# Designing a nanobody against a DsrE family protein

The target is a DsrE family protein from a Nitrospirota bacterium.

Target sequence: MAAYLILISSAPDTKNFNRVFYTAGSLREDKNDVSLFFIQDGVRAAIDSDWPTKRELDKLINSGVKCYALDEDLRLRGFEKSILLSEIIPAGYNELVELMAAEGVSTLGAF

Starting nanobody, numbered sequentially along the chain: QVQLQESGGGLVQAGGSLRLSCAASGTTLFGRNAGWYRQAPGKERELVAGITYNGKTNYADSVKGRFTISRDNAKNTVYLQMNSLKPEDTAVYYCAVEKSPYSSDPLELPYWGQGTQVTVSS

A model of the two together, with the target as the first chain:
């Protein structure tokens, strides 16, 4: 069993963003630990609850996938006053680096 | 070295309230699920309340509506507010925190605290 941190920099409902569901889903089906970390335009996943494929993200979360969004990128895009999805935790660069540097984790991306 | 230090236990009359705290050191709560367990003499340790890394909670049926679990990642602390206490709540209460921030199985192999005694008298 391995641990994967998947970085997502593309906005929801783009081709690259949607490939995450296949990759993360397959890793979870194989009983690997999976976390998603949204950066750049990917942070829109944390504040836009009406995007068409959000249901697929919800399936991943229900399967045990942990989700984070870079707080710096939320601020840079003016989302600091936005209501964030409770399933996705804002996190700083320090948390991102600690997750990436953890023993036994493979970082994939960015999608 | 990871340590979980429980506090806030003690003797209380039935119907009373206590607030348990679990301060973590040597690790962060960030990214980790946590929970409170209890064990009465001669009984198995049982889950009382759980809280996920993102704040979702679950409770044993016997405490639902009376106990509230919460977390404060900035203070690296998990709390259990216990209201309307009953003599059957008497037990040693243990804090548990996930060892890995990546675990997809909640509290499978946690760090454990040393426990704090809660005694509810009638």
């Amino acid at each position: 069993m391995a641990a994967y941190l998947i970085l997502i920099s593309s906005a929801p409902d783009t081709k690259n963003f949607n490939r995450v569901f296949y990759t993360a889903g397959s890793l979870r089906e194989d009983k690997n630990d999976v976390s998603l970390f949204f950066i750049q335009d990917g942070v829109r996943a944390a504040i836009d609850s009406d995007w068409p494929t959000k249901r697929e993200l919800d399936k991943l979360i229900n399967s045990g996938v942990k989700c984070y969004a870079l707080d710096e990128d939320l601020r840079l895009r003016g989302f600091e006053k936005s209501i964030l999805l409770s399933e996705i935790i804002p996190a700083g660069y320090n948390e991102l680096v600690e997750l990436m540097a953890a023993e036994g984790v493979s970082t994939l991306g960015a999608f | 070295q990871v340590q979980l230090q429980e506090s806030g236990g003690g003797l209380v009359q039935a119907g009373g309230s206590l607030r348990l705290s679990c301060a973590a050191s040597g690790t962060t709560l960030f990214g980790r699920n946590a929970g409170w367990y209890r064990q009465a003499p001669g009984k198995e340790r049982e889950l009382v309340a759980g809280i996920t890394y993102n704040g979702k909670t679950n409770y044993a049926d016997s405490v639902k509506g009376r106990f509230t679990i919460s977390r404060d990642n900035a203070k690296n602390t998990v709390y259990l507010q216990m209201n309307s206490l009953k003599p059957e709540d008497t037990a040693v209460y243990y804090c548990a925190v996930e060892k890995s921030p990546y675990s997809s199985d909640p509290l499978e192999l946690p760090y454990w605290g040393q426990g704090t005694q809660v005694t509810v008298s009638s």

Every structure and binding outcome described here is a computational prediction, not a measurement.

## 1. Tyr102Lys

What happens when lysine replaces the binder's Tyr102, in CDR3?

Result: The mutant comes out behind the starting design in the prediction. Tyr102 lies against the target's Ala3, Leu5, Ser35, Leu99, Ala102 and Val105, and hydrogen bonds to the backbone of Leu99. With lysine, the binder cannot be placed reliably, so its new contacts are unknown. A flexible, charged chain is probably a poor substitute for a ring on this mostly nonpolar patch.

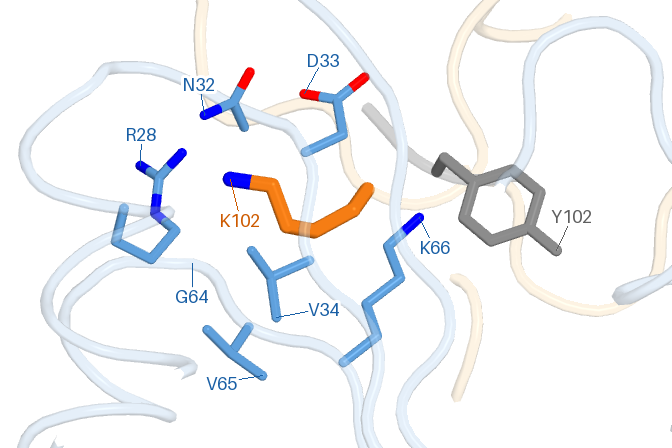
Tyr102Lys, with the old side chain in gray, the new one in orange and target residues, including Asp33, Val34 and Lys66, in blue. Only one of the repeated predictions is pictured each time, with dashes for its possible hydrogen bonds; the description keeps to bonds found in a majority of the models.

## 2. Gly31Lys and Tyr102Pro

How does the binder fare with Gly31Lys in CDR1 and Tyr102Pro in CDR3?

Result: Predicted binding is weaker. The binder's Gly31 makes a backbone hydrogen bond to the target's Lys66, but the mutant yields no trustworthy arrangement to compare. Lysine could bring a like charge near Lys66, while proline removes the aromatic ring and constrains the loop. Either change, or both, may be responsible.

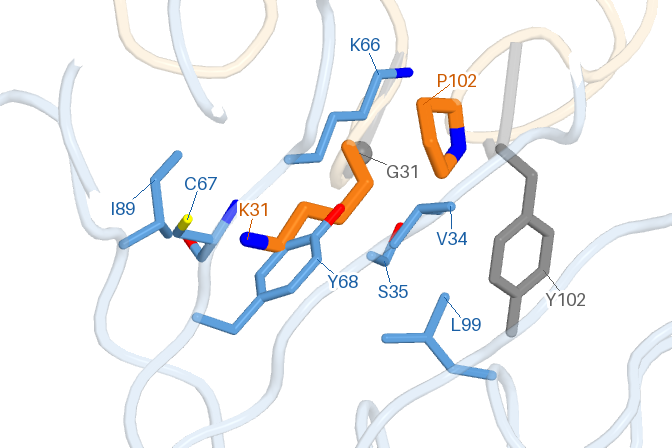
Gly31Lys and Tyr102Pro, laid onto the earlier design's pose, with target residues including Ser35, Lys66, Tyr68 and Leu99.

## 3. Asn54His

What does Asn54His, in the binder's CDR2, do to the prediction?

Result: The change is predicted to strengthen binding, and this mutant becomes the best design so far. Asn54 hydrogen bonds to the backbone of the target's loop residues Ser86 and Glu87 and touches Ile89. His54 gives up those bonds and rests against Glu87 and Ile89. A broad ring may be worth more here than exposed hydrogen bonds, for which water competes.

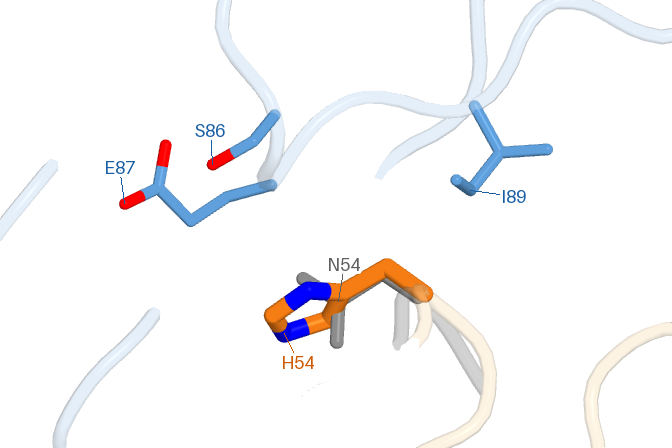
Asn54His beside the target's Ser86, Glu87 and Ile89.

## 4. Phe30Glu

With His54 in place, what follows from Phe30Glu in CDR1?

Result: The calculation strongly disfavors it. The binder's Phe30 lies against the target's strand residues Tyr68 and Ala91 and the helix residue Glu95. The mutant has no dependable binding position. Glutamate likely costs the ring's nonpolar packing, and may also be repelled by Glu95.

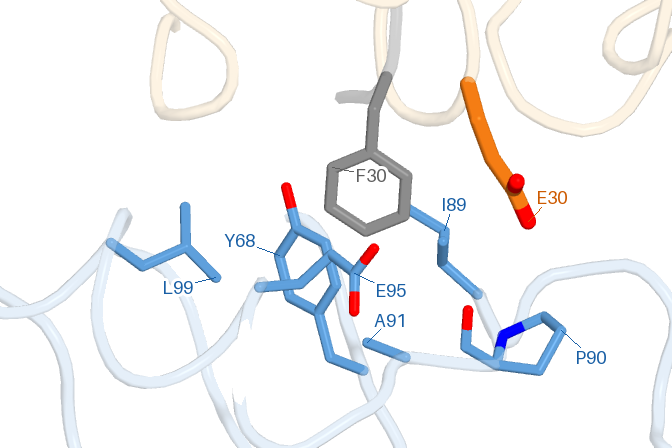
Phe30Glu with target residues including Tyr68, Ala91 and Glu95.

## 5. Phe30Arg

How does the opposite charge, Phe30Arg, compare with the best design so far?

Result: This mutant comes out far behind in the prediction. Arginine could in principle pair with the target's Glu95, yet the modelled placement is again uncertain. Since both charges do badly, the simplest inference is that the site needs phenylalanine's hydrophobic surface.

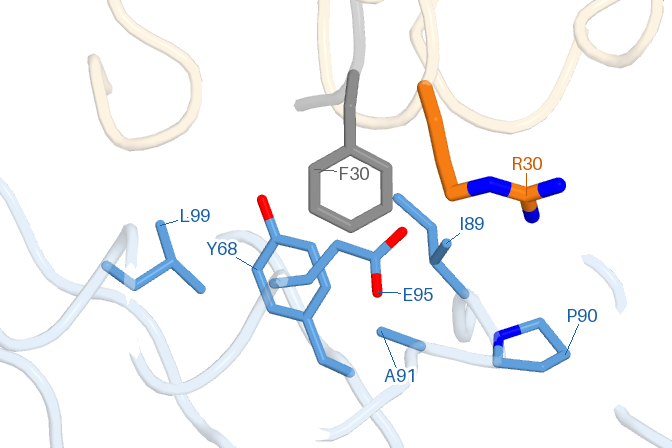
Phe30Arg with target residues including Tyr68, Ile89 and Glu95.

## 6. Gly31Asn and Tyr102His

What is the combined effect of Gly31Asn and Tyr102His in the binder?

Result: The pair is favored by the calculation and carried forward. Asn31 keeps the backbone hydrogen bond to the target's Lys66 and adds packing against Tyr68 and Leu99, which glycine has no side chain to supply. His102 loses tyrosine's contacts with the target's Ala3 and Ala102, but retains Leu5, Leu99 and Val105. It also keeps the bond to Leu99's backbone and forms one to Ser35.

Meanwhile, the binder's Asp105 comes close to the like-charged target Asp33, a possible cost. This mutant alone cannot show which change supplies the gain.

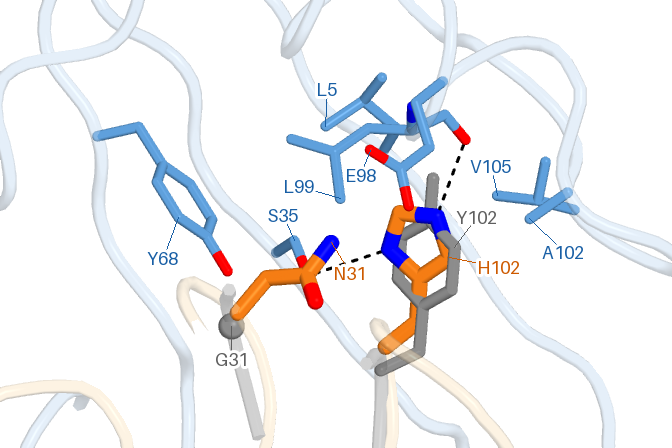
Gly31Asn and Tyr102His with target residues including Ser35, Tyr68, Leu99 and Val105.

## 7. Asn31Asp

What happens when the binder's amide at position 31 becomes an acid, in Asn31Asp?

Result: The change is predicted to weaken binding. Asp31 keeps the backbone bond to the target's Lys66, hydrogen bonds to Tyr68 and shifts its packing from Leu99 to Ile89. Elsewhere, the binder's Tyr53 gains contact with the target's Glu87, while its Ser103 loses a backbone bond to Lys66.

These exchanges do not clearly explain the decline. One possibility is that a charged group is costlier than a neutral amide to shield from water here.

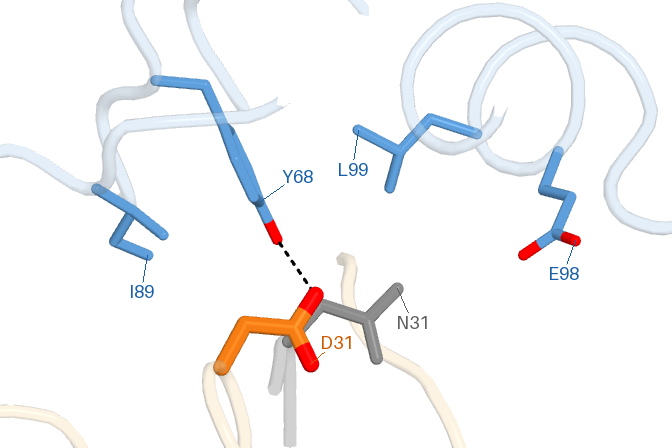
Asn31Asp with the target's Tyr68, Ile89, Glu98 and Leu99.

## 8. Tyr53Asp

How does Tyr53Asp, in the binder's CDR2, affect the complex?

Result: Predicted binding is much weaker. In the starting design, Tyr53 lies against the target's Lys66, Tyr68 and Ile89 and hydrogen bonds to the backbone of Cys67 and Glu87. With aspartate, no convincing placement emerges. The short side chain probably cannot span this surface, and its charge may be unwelcome near Glu87 despite the neighboring lysine.

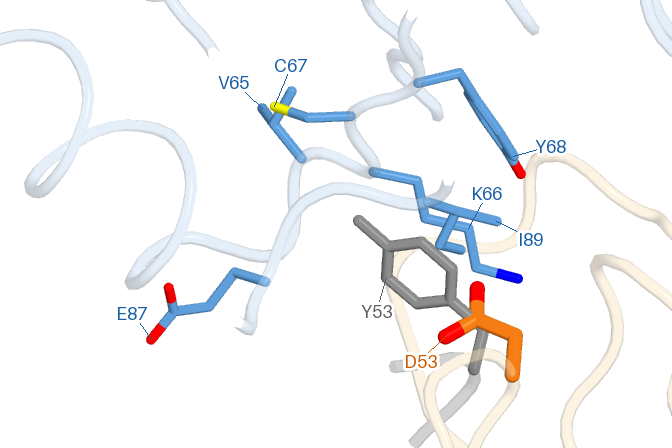
Tyr53Asp with target residues including Lys66, Tyr68, Glu87 and Ile89.

## 9. His102Phe

What does a purely nonpolar ring do in the binder's CDR3, with His102Phe?

Result: The mutant is disfavored by the calculation. Phe102 touches the target's Ala3, Leu99, Ala102 and Val105, but loses histidine's contact with Leu5 and its hydrogen bonds to Ser35 and the Leu99 backbone. The binder's Pro101 also comes away from Leu99. The patch seems to prefer a ring that carries a polar group.

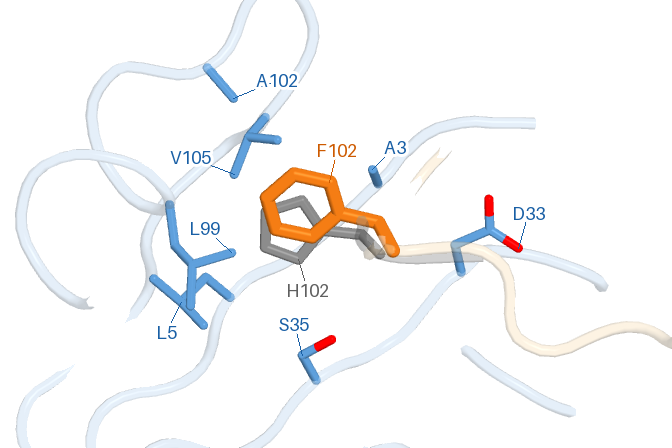
His102Phe with target residues including Ala3, Ser35, Leu99 and Val105.

## 10. Ser103Ile

How does the binder respond to Ser103Ile in CDR3?

Result: It comes out ahead in the prediction, and Ile103 joins the best design so far. Ser103 makes a backbone hydrogen bond to the target's Lys66, whereas isoleucine nestles against Arg28, Asp33 and Gly64. Even charged residues have carbon segments that a nonpolar side chain can cover.

The wider interface shifts too. The binder's Asn31, Tyr53 and His54 gain contacts with the target's Ile89, Glu87 and Ser86, respectively. The binder's Pro101 loses its backbone bond to Lys66, and His102 loses its hold on Leu5 and its bond to Leu99. The added packing appears to outweigh these losses.

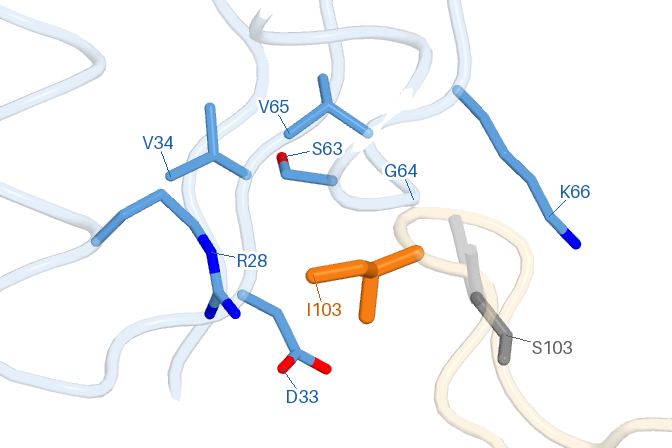
Ser103Ile, with the old binder laid onto the new pose, near target residues including Arg28, Asp33, Gly64 and Lys66.

## 11. Asn31Gly

What happens when Asn31Gly restores the binder's original residue?

Result: The calculation puts this mutant far behind. Glycine preserves the backbone bond to the target's Lys66, but loses asparagine's hydrogen bond to Tyr68 and its packing on Tyr68 and Ile89. The binder's Tyr53 also leaves the target's Glu87. New contacts from the binder's Phe30 to Tyr68 and Ala91, and from His102 to Leu99, apparently do not compensate.

This isolates the value of Asn31 in the current design and suggests that it contributed to the gain in mutant 6.

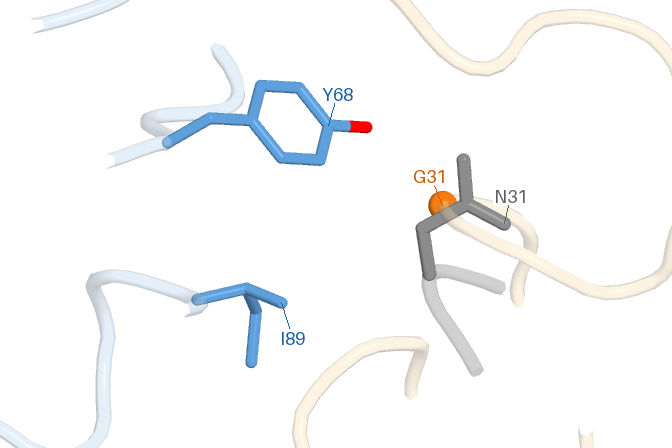
Asn31Gly beside the target's Tyr68 and Ile89.

## 12. Ile103Gln

How does a longer, polar side chain fare in the binder, with Ile103Gln?

Result: Predicted binding weakens. Gln103 gives up the packing against the target's Arg28, Asp33 and Gly64 and makes the backbone bond to Lys66 that serine made. The other contacts exchanged in mutant 10 revert as well. Serine and glutamine thus give similar arrangements and both trail isoleucine, which points to nonpolar packing as the useful feature.

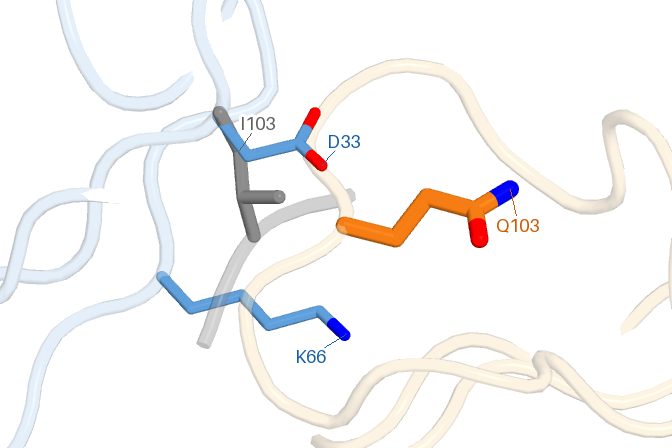
Ile103Gln, with the old binder laid onto the new pose, near the target's Asp33 and Lys66.

## 13. His102Tyr and Asp105Arg

What do His102Tyr and Asp105Arg do together in the binder's CDR3?

Result: Predicted binding is stronger, and both changes are kept. Tyr102 loses histidine's contacts with the target's Ala3 and Asp33 and its hydrogen bond to Ser35. It still touches Ser35 and Val105 and keeps a backbone-to-backbone bond with Lys66, while adding packing on Leu99 and a hydrogen bond to that residue's backbone.

The binder's Asp105 has no persistent target contact, but Arg105 forms a salt bridge with Asp33. Both changes are plausible contributors.

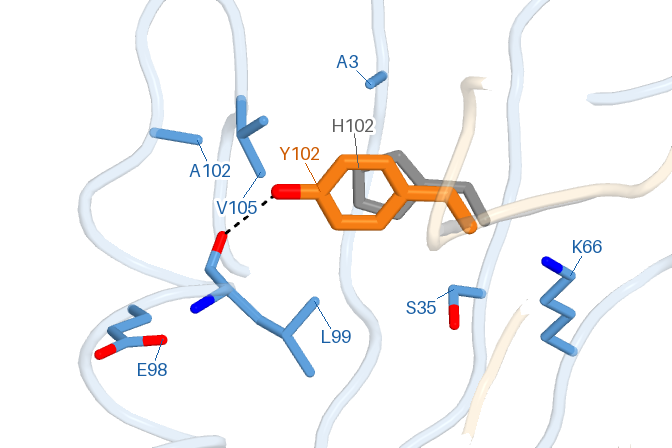
His102Tyr with target residues including Ser35, Lys66, Leu99 and Val105.

## 14. Tyr53Ser

What is the effect of a small, neutral side chain in the binder's CDR2, with Tyr53Ser?

Result: The change is predicted to weaken binding. Tyr53 covers the target's Lys66, Glu87 and Ile89 and bonds to Glu87's backbone, whereas serine only grazes Ile89. The binder's His54 picks up a bond to that backbone, and its Phe30 reaches the target's Ala91, but the mutant still trails. Together with Tyr53Asp, this suggests that the large ring matters, with a negative charge perhaps adding a further penalty.

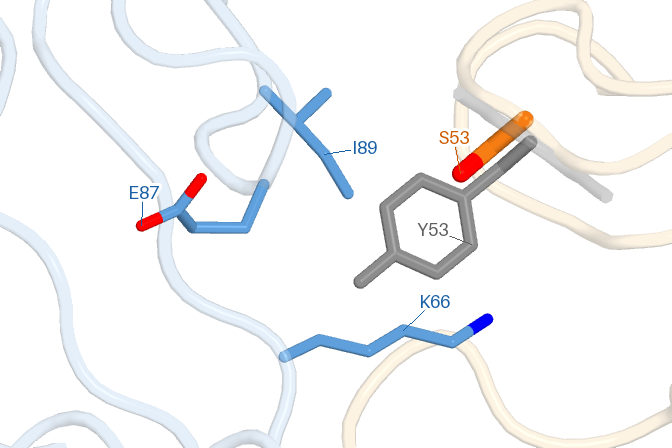
Tyr53Ser beside the target's Lys66, Glu87 and Ile89.

## 15. Arg105Asn

What happens when Arg105Asn makes this binder position neutral?

Result: Predicted binding is about the same, and Arg105 stays. Asparagine loses the salt bridge with the target's Asp33 and finds no lasting contact of its own, so the bridge seems to add little. The gain in mutant 13 may instead come from Tyr102, from removing the binder's acidic Asp105, or from both.

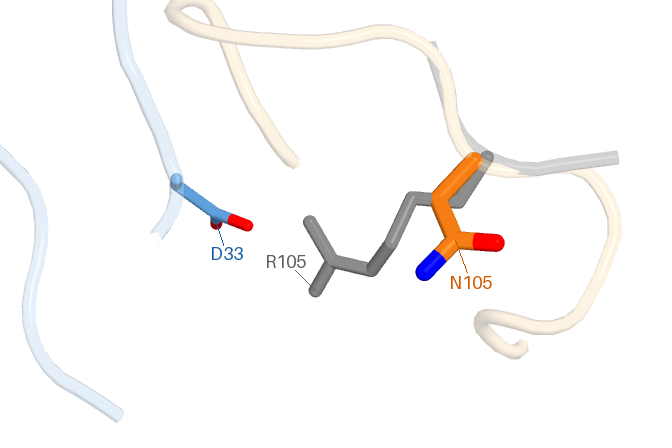
Arg105Asn beside the target's Asp33.

## 16. Tyr102Phe and Ile103Asn

How do Tyr102Phe and Ile103Asn act together in the binder?

Result: The pair comes out behind in the prediction. Phe102 retains tyrosine's packing and the backbone bond with the target's Lys66, and adds the target's Ala3 and Ala102, but loses the hydrogen bond to Leu99. Asn103 stays against Asp33 and Gly64 and bonds to the backbone of Val34 and Gly64, while losing isoleucine's contacts with Arg28 and Val65. Both losses echo earlier mutants, though their shares cannot be separated here.

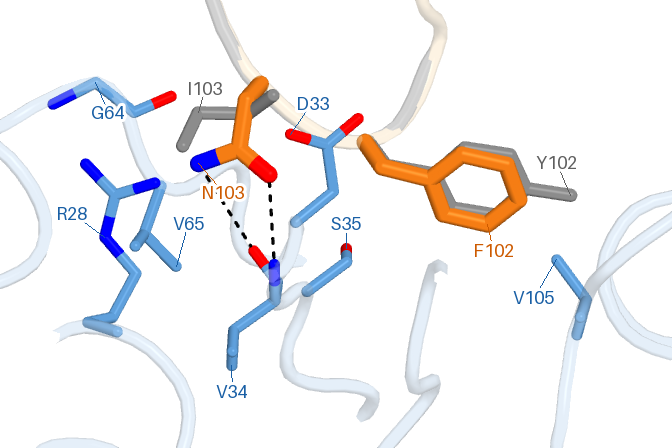
Tyr102Phe and Ile103Asn with target residues including Arg28, Asp33, Ser35, Gly64 and Val105.

## The best design

Mutant 13 is the best overall, far ahead of the start in the prediction and with a confidently modelled interface. It carries Gly31Asn, Asn54His, Ser103Ile and Asp105Arg, with position 102 back at its original tyrosine.

Final sequence: QVQLQESGGGLVQAGGSLRLSCAASGTTLFNRNAGWYRQAPGKERELVAGITYHGKTNYADSVKGRFTISRDNAKNTVYLQMNSLKPEDTAVYYCAVEKSPYISRPLELPYWGQGTQVTVSS

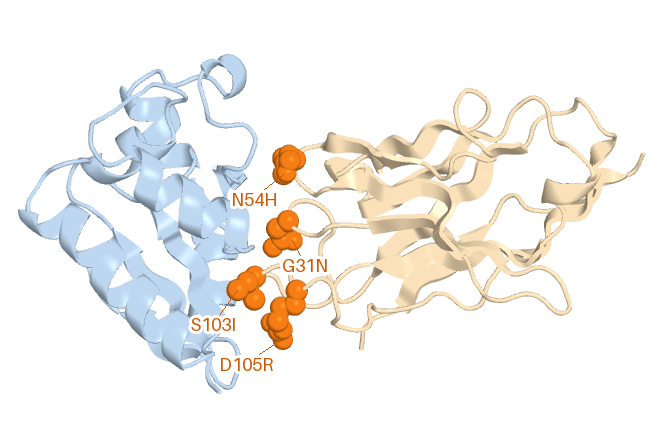
The whole final complex, with the target in pale blue, the binder in pale orange and the side chains that differ from the start as orange spheres.

## What the predictions favor for this target

The modelled interface centers on the target's Lys66, which makes hydrogen bonds with the backbone of the binder's Asn31, Ser100 and Tyr102 and a salt bridge with the binder's Glu98.

In CDR1, the predictions favor phenylalanine at 30, against the target's Ile89 and Glu95, and a neutral asparagine at 31 that packs on and bonds to Tyr68. In CDR2, they favor rings: tyrosine at 53 across the target's Lys66, Glu87 and Ile89, and histidine at 54 against Ser86 and Glu87.

In CDR3, they favor a hydrogen-bonding ring at 102, tyrosine or histidine, by the target's Ser35, Leu99 and Val105. Position 103 does best with nonpolar isoleucine against the target's Arg28, Asp33, Gly64 and Val65. Binder position 105 accepts arginine or asparagine about equally.

The changes to avoid, by these predictions, are either charge at 30, glycine or aspartate at 31, small side chains at 53, lysine or phenylalanine at 102, and polar side chains in place of Ile103.